Client: What chemical problem does this site on the HAD family hydrolase from Chloroflexota pose?

Consultant: It is mostly loop, with aromatic and other nonpolar side chains set among amides and charges. A binder has to cover the oily patches without stranding polar groups away from water. All structures and outcomes here are computed estimates, and none has been measured.

Client: Here is the target: MNIFFDTDYTILGVDGSLRPHVRELFQYLTLRGHKIYIWSGNGIRTKDIEKHRLSNFVTEYFEKPVHDYWANTSRLPTEDHPDVVIDDNLEIVAILGGIWVNQYYFPNKADIEMKAVKEIIRDIELSGTSENPRFRQLKF

And here is the starting design, a 72-residue minibinder: MSPEEIERLRREILAEAERRTPELKKQFKDEAVFEEARRLFILSLAQIRSEENMEDLLEAYIAFLEKLIAAQ

Co-folded model of the target and the binder:
Amino acid sequence: MNIFFDTDYTILGVDGSLRPHVRELFQYLTLRGHKIYIWSGNGIRTKDIEKHRLSNFVTEYFEKPVHDYWANTSRLPTEDHPDVVIDDNLEIVAILGGIWVNQYYFPNKADIEMKAVKEIIRDIELSGTSENPRFRQLKF
Amino acid sequence: MSPEEIERLRREILAEAERRTPELKKQFKDEAVFEEARRLFILSLAQIRSEENMEDLLEAYIAFLEKLIAAQ
Repeated sequence: MNIFFDTDYTILGVDGSLRPHVRELFQYLTLRGHKIYIWSGNGIRTKDIEKHRLSNFVTEYFEKPVHDYWANTSRLPTEDHPDVVIDDNLEIVAILGGIWVNQYYFPNKADIEMKAVKEIIRDIELSGTSENPRFRQLKF
Repeated sequence: MSPEEIERLRREILAEAERRTPELKKQFKDEAVFEEARRLFILSLAQIRSEENMEDLLEAYIAFLEKLIAAQ
């Protein structure tokens, strides 16, 4: 699957700190043959991902559209279309299908949202869906 | 820890933040930038259940305020 991660408040805090378990999640997704994409409303975030030594897991970096999410993502090459978006913005998750996570602003070592993302991806791998309330499946 | 102990610790951490930030707040050219950072700190504090993680949050918040001041 093509898995699109938002940056701010999803995998990075407001101070640029990395959310717990992101590396473990990226390792798992790569091992399972998923492709990891990074997109942000604040431009191309290559440097922030490199700072945390995660760039080797990333297939491509995109600027996130500020509106018309469906229309703008449909213009990507077919091989780069999102299958699952991971985002703290419920609207984008509801429109594109994916996993909503609580916002991550400042360091919290007890945060387990990325572990929950991993388990939801495992549910999707096994059955094509998940009963986890974070998961928003397209109703088409 | 009990919900009451967690809430007491949150109040103590917030009170400590309020003691340590008045001089930093004065250094902001735009007070709205300070107030937004404070709002995000309070929201994050509400999600934390251990004293160690609350103390880590406090120090990260102070460091972020100092970074914002330096960048203005």

Is binding better after L40M, in the binder's second helix?

Consultant: Better, yes, by prediction, so it becomes the incumbent, the best design so far. Leucine rests against the target's V14 and Y105; methionine keeps both and reaches F106, perhaps because its unbranched chain bends to fit. The gain comes despite lost contacts from the binder's S44, A60 and F64.

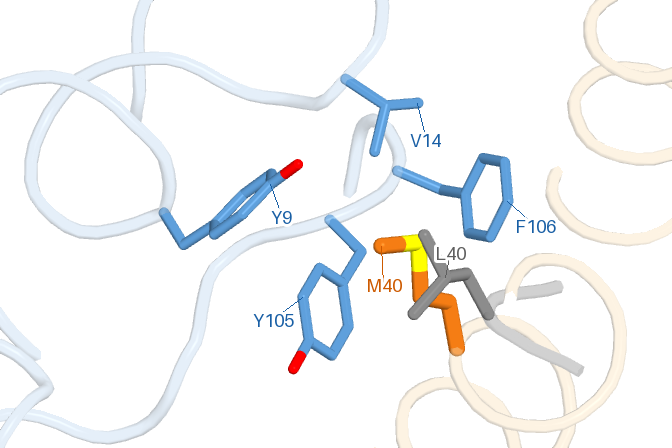
L40M beside target Y9, V14, Y105 and F106, with the old side chain gray, the new one orange and target residues blue. Throughout, dashed lines are the polar contacts of just the one model drawn; the text goes by what most predictions agree on, which may be fewer bonds.

Client: How does M40F with L43W, both in helix 2, stack up against the incumbent?

Consultant: Far behind it, as modelled. Both original residues lie against the target's Y105, and with two bulky rings in their place no reliable complex emerges. Crowding is plausible, but neither change can be blamed individually.

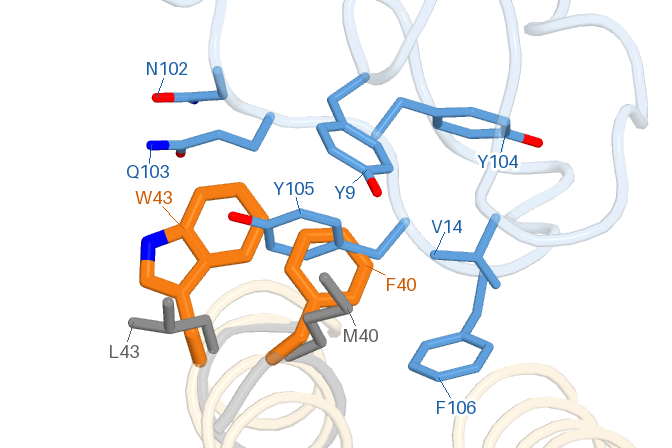
M40F and L43W, laid onto the incumbent's pose near target V14, Q103, Y105 and F106.

Client: Does L43F alone improve recognition of the target?

Consultant: No, predicted recognition is essentially unaffected. The ring keeps leucine's contact with the target's Y105 and adds Q103, yet the broader footprint brings no clear benefit. Leucine stays.

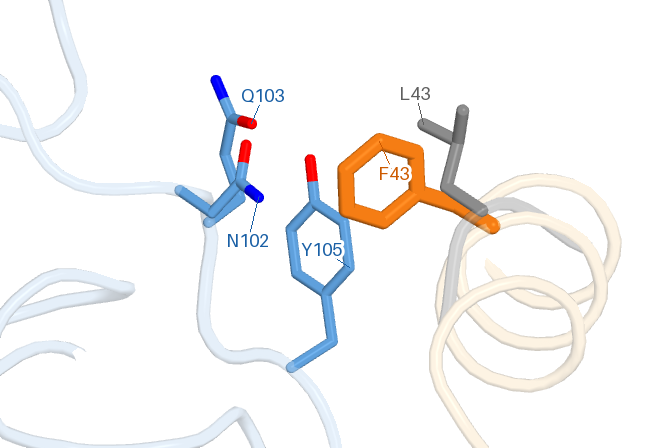
L43F with target N102, Q103 and Y105.

Client: Is Q47Y, farther along helix 2, a gain, a loss or neutral?

Consultant: A predicted loss. Glutamine only grazes the target's N102 and Q103, and tyrosine leaves the binding mode uncertain. A flexible amide may suit those polar neighbours better than a rigid ring.

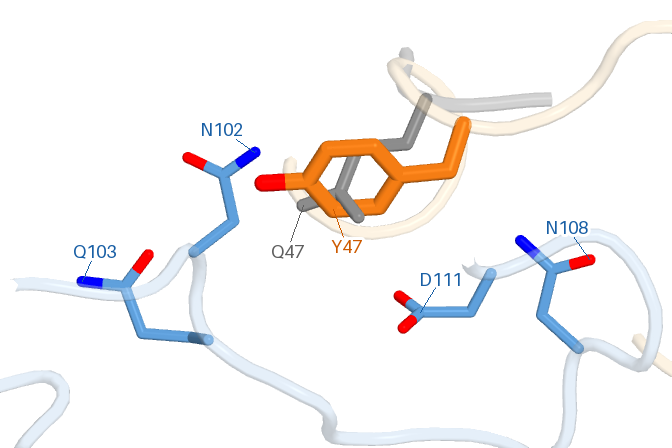
Q47Y with target N102, Q103, N108 and D111.

Client: Is the F64L variant, in helix 3, a stronger binder?

Consultant: No, it is expected to be much weaker. Phenylalanine sits against the target's V14 and F106, and leucine yields no dependable placement. It is nonpolar too, but probably cannot replace the broad, flat ring.

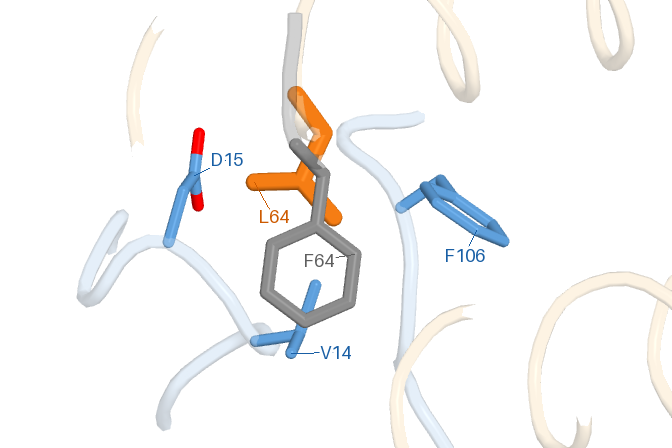
F64L with target V14, D15 and F106.

Client: Is binding better with L43F and, in helix 3, D56E together?

Consultant: Better, yes, in the prediction, and both are carried forward. F43 again adds the target's Q103 to Y105. Aspartate hardly reaches the target's K109 in the incumbent, whereas glutamate, one carbon longer, forms a salt bridge with it. Meanwhile the binder's M40 loses V14. Since L43F alone is neutral, D56E seems to make the difference, though it may need F43 alongside.

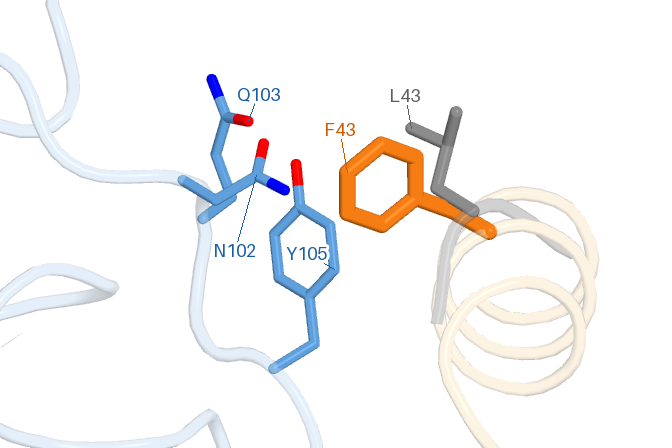
L43F, one of the paired changes, with target N102, Q103 and Y105.

Client: How does F41A in helix 2, combined with Y61R in helix 3, compare?

Consultant: It is computed to fall far behind, with no convincing docked arrangement. The binder's F41 brushes the target's F106, and Y61 presses against it. Removing one ring and swapping the other for a charge probably spoils that nonpolar environment, though the two effects can't be separated.

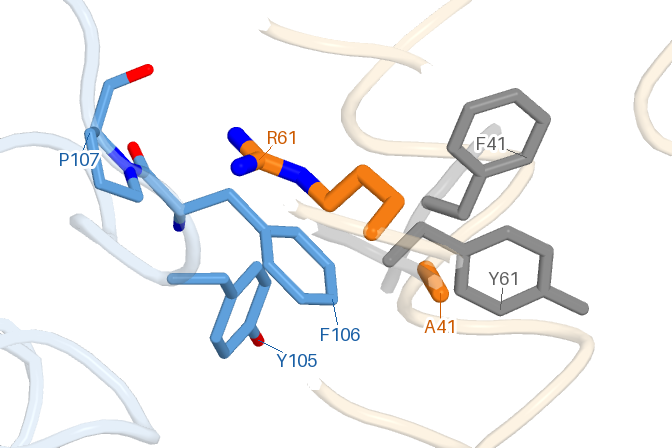
F41A and Y61R, laid onto the incumbent's pose near target Y105, F106 and P107.

Client: Does L57A, in helix 3, improve recognition?

Consultant: Yes, modelled recognition improves, making this the incumbent. Leucine leans on the target's F106, while alanine only skims F106 and P107. Elsewhere, though, the binder's F41 now packs against F106, S44 hydrogen-bonds to that residue's backbone, and M40 reaches the target's Y9. Trimming one side chain may let the target loop settle closer to the others.

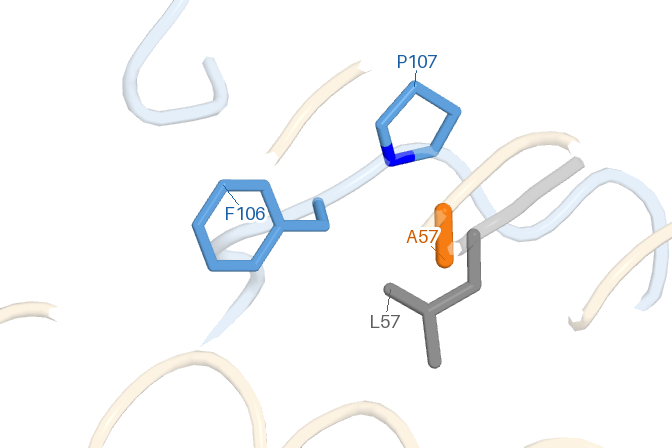
L57A with target F106 and P107.

Client: How would you label F41E, in helix 2?

Consultant: A large predicted loss. The phenylalanine now lies against the target's F106, and glutamate gives no trustworthy complex. Burying a carboxylate beside that ring would probably cost water contacts with nothing to repay them.

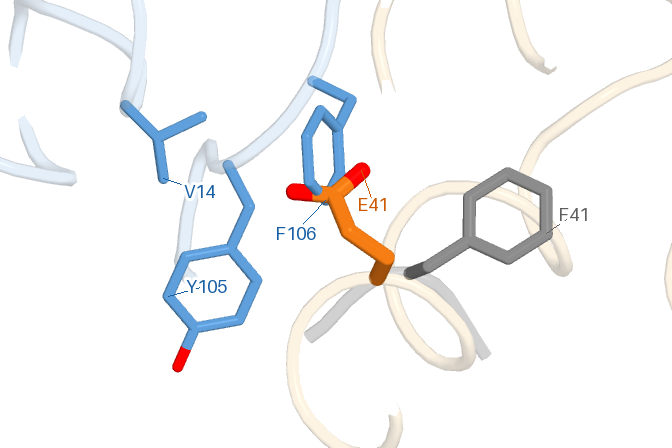
F41E, laid onto the incumbent's pose near target V14, Y105 and F106.

Client: Do its neighbouring changes M40L and F41W, taken together, make a stronger binder?

Consultant: No, an equivalent one by prediction, so neither is kept. Leucine holds the target's Y105 and trades Y9 for V14, tryptophan maintains the F106 contact, and the binder's F64 picks up D15. A larger aromatic seems to fit at 41, although the two changes could offset each other.

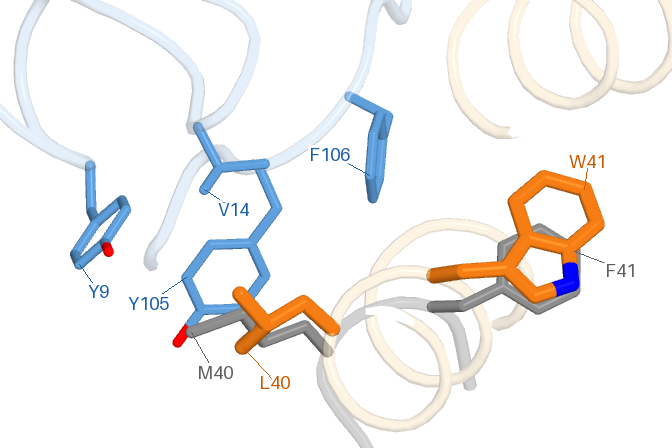
M40L and F41W with target Y9, V14, Y105 and F106.

Client: Is binding better after E52Q, in helix 3?

Consultant: Not better; the estimate is about the same, and glutamate stays. Neither side chain touches the target consistently, so this charge seems to matter little. The binder's E56 loses its contact with P107 at no evident cost.

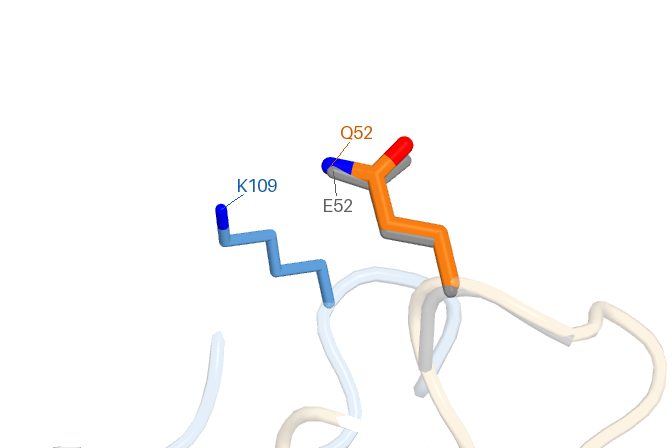
E52Q with target K109.

Client: How does F64M, in the same helix, stack up?

Consultant: Far behind, in the model. The ring spanning the target's V14 and F106 is gone, and the binder finds no clear position. With leucine faring similarly, this spot appears to need aromatic shape as well as nonpolar character.

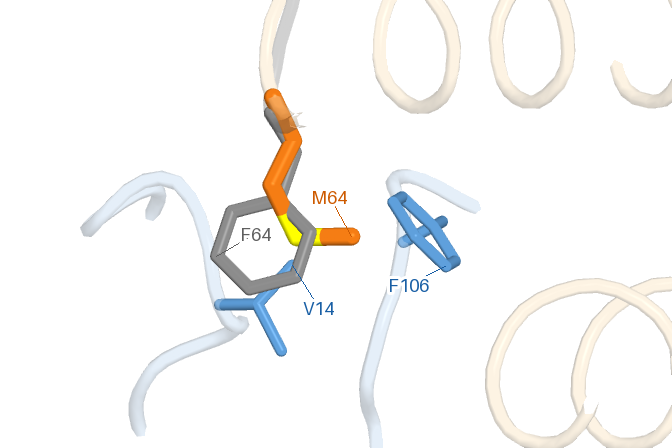
F64M with target V14 and F106.

Client: Does P22A, in helix 1, improve recognition?

Consultant: Yes, predicted recognition improves, and the change is adopted. Neither residue makes a lasting contact with the target, so contacts don't explain it. Alanine restores the backbone hydrogen-bond donor that proline lacks, which might steady the helix.

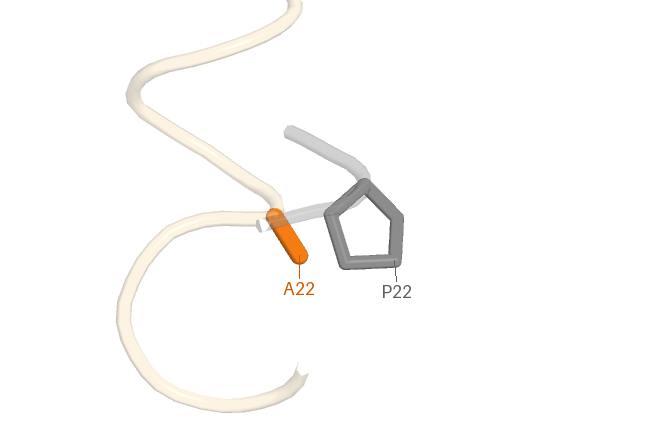
P22A, with no target residue close enough to be drawn.

Client: Gain, loss or neutral for F41Y with F43E, both in helix 2?

Consultant: A large loss, as computed. Tyrosine still meets the target's F106, but where F43 covers N102, Q103 and Y105, glutamate retains only Y105. That lost coverage could be responsible, as could the new hydroxyl in nonpolar surroundings.

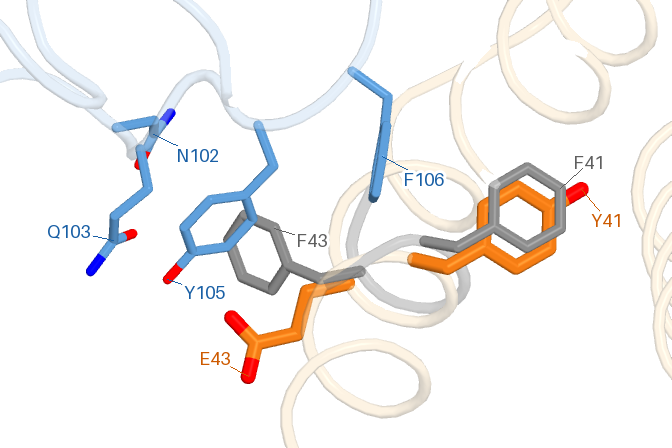
F41Y and F43E with target N102, Q103, Y105 and F106.

Client: Is Y61V, in helix 3, a stronger binder?

Consultant: No, it is predicted to be far weaker, without a credible binding mode. Tyrosine packs against the target's F106. Valine is probably too short to replace it, and its branching near the backbone suits helices poorly.

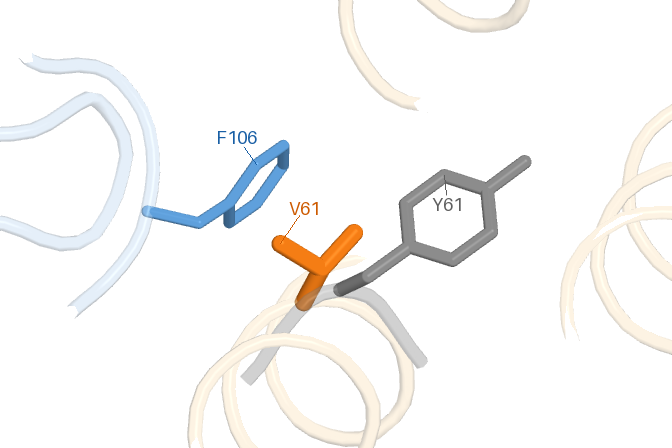
Y61V, laid onto the incumbent's pose near target F106.

Client: Is binding better after A57G, also in helix 3?

Consultant: No, it is expected to be much worse. Both residues just graze the target's F106 and P107, so the contacts offer no explanation. Alanine beats both leucine and glycine here, suggesting that the position needs a small residue that still supports the helix.

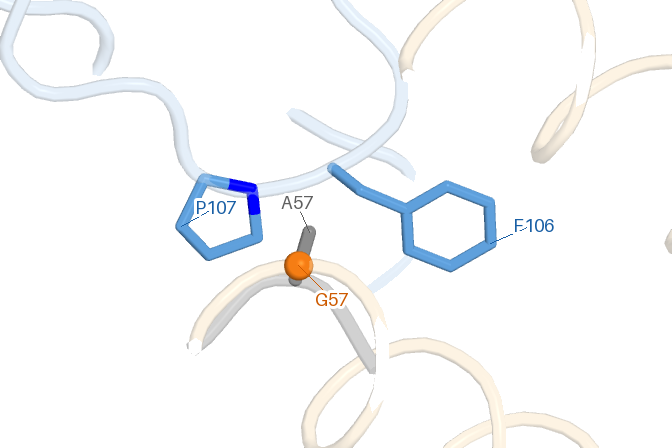
A57G with target F106 and P107.

Client: Where does E56M with A60V, a turn apart in that helix, stand against the incumbent?

Consultant: Far behind it, by prediction. Methionine touches the target's P107 and K109 but cannot form glutamate's salt bridge. Valine extends alanine's P107 contact to D15 and F106, which may amount to crowding. Either change could be at fault, and the extra contacts don't rescue the pair.

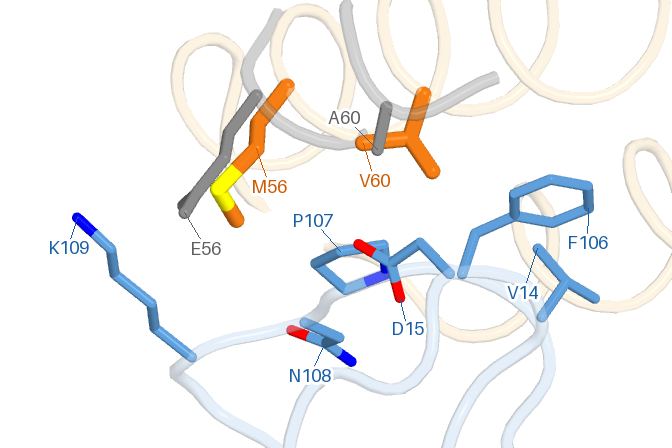
E56M and A60V with target D15, F106, P107 and K109.

Client: Does F43H with S44F, in helix 2, improve recognition?

Consultant: No, modelled recognition worsens sharply, and the complex becomes uncertain. The binder's F43 covers the target's N102, Q103 and Y105, while S44 nestles against F106 and bonds to its backbone. Histidine is more polar, and phenylalanine at 44 has no hydroxyl and may not fit; their shares of the loss are unknown.

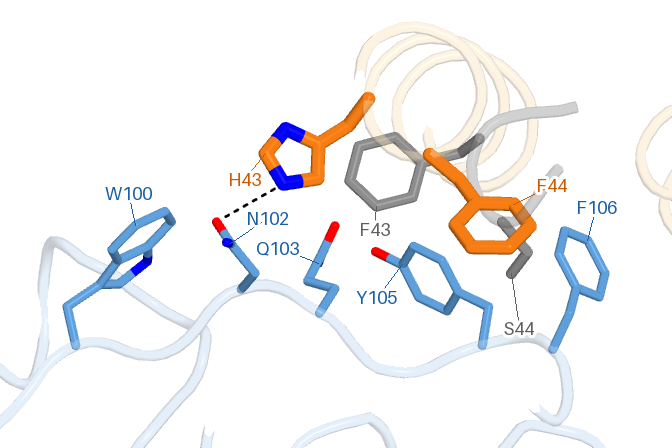
F43H and S44F with target N102, Q103, Y105 and F106.

Client: Which design comes out best overall?

Consultant: The one carrying P22A, L40M, L43F, D56E and L57A. Its interface is modelled with confidence, and it is predicted to bind far better than the start. Its sequence is: MSPEEIERLRREILAEAERRTAELKKQFKDEAVFEEARRMFIFSLAQIRSEENMEEALEAYIAFLEKLIAAQ

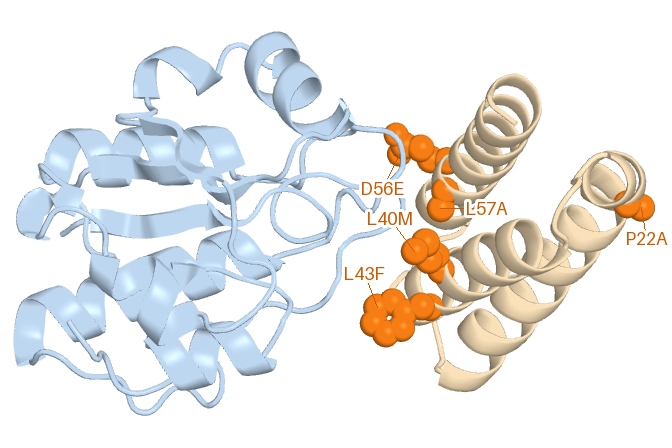
The final complex, with the target pale blue, the binder pale orange and side chains that differ from the start as orange spheres.

Client: What does this target want from a binder?

Consultant: The predictions favor aromatic rings around the target's F106, supplied by the binder's F41, Y61 and F64, with F64 also covering V14. They favor small residues nearby: alanine at 57, and S44 bonding to the target backbone, though serine's value is not isolated. Around the target's Y105, they favor a flexible nonpolar M40 and accept leucine or phenylalanine at 43. At the edges, the best model has E56 paired with the target's K109, Q47 hydrogen-bonded to N102, A60 against P107 and I48 against N108. The binder's K67 lies near the target's R45, a possible repulsion left unexplored.

Away from the interface, alanine is preferred to proline at 22. The predictions argue against glutamate at 41, tyrosine at 47, glycine at 57, and replacing the rings at 61 or 64 with smaller aliphatic side chains.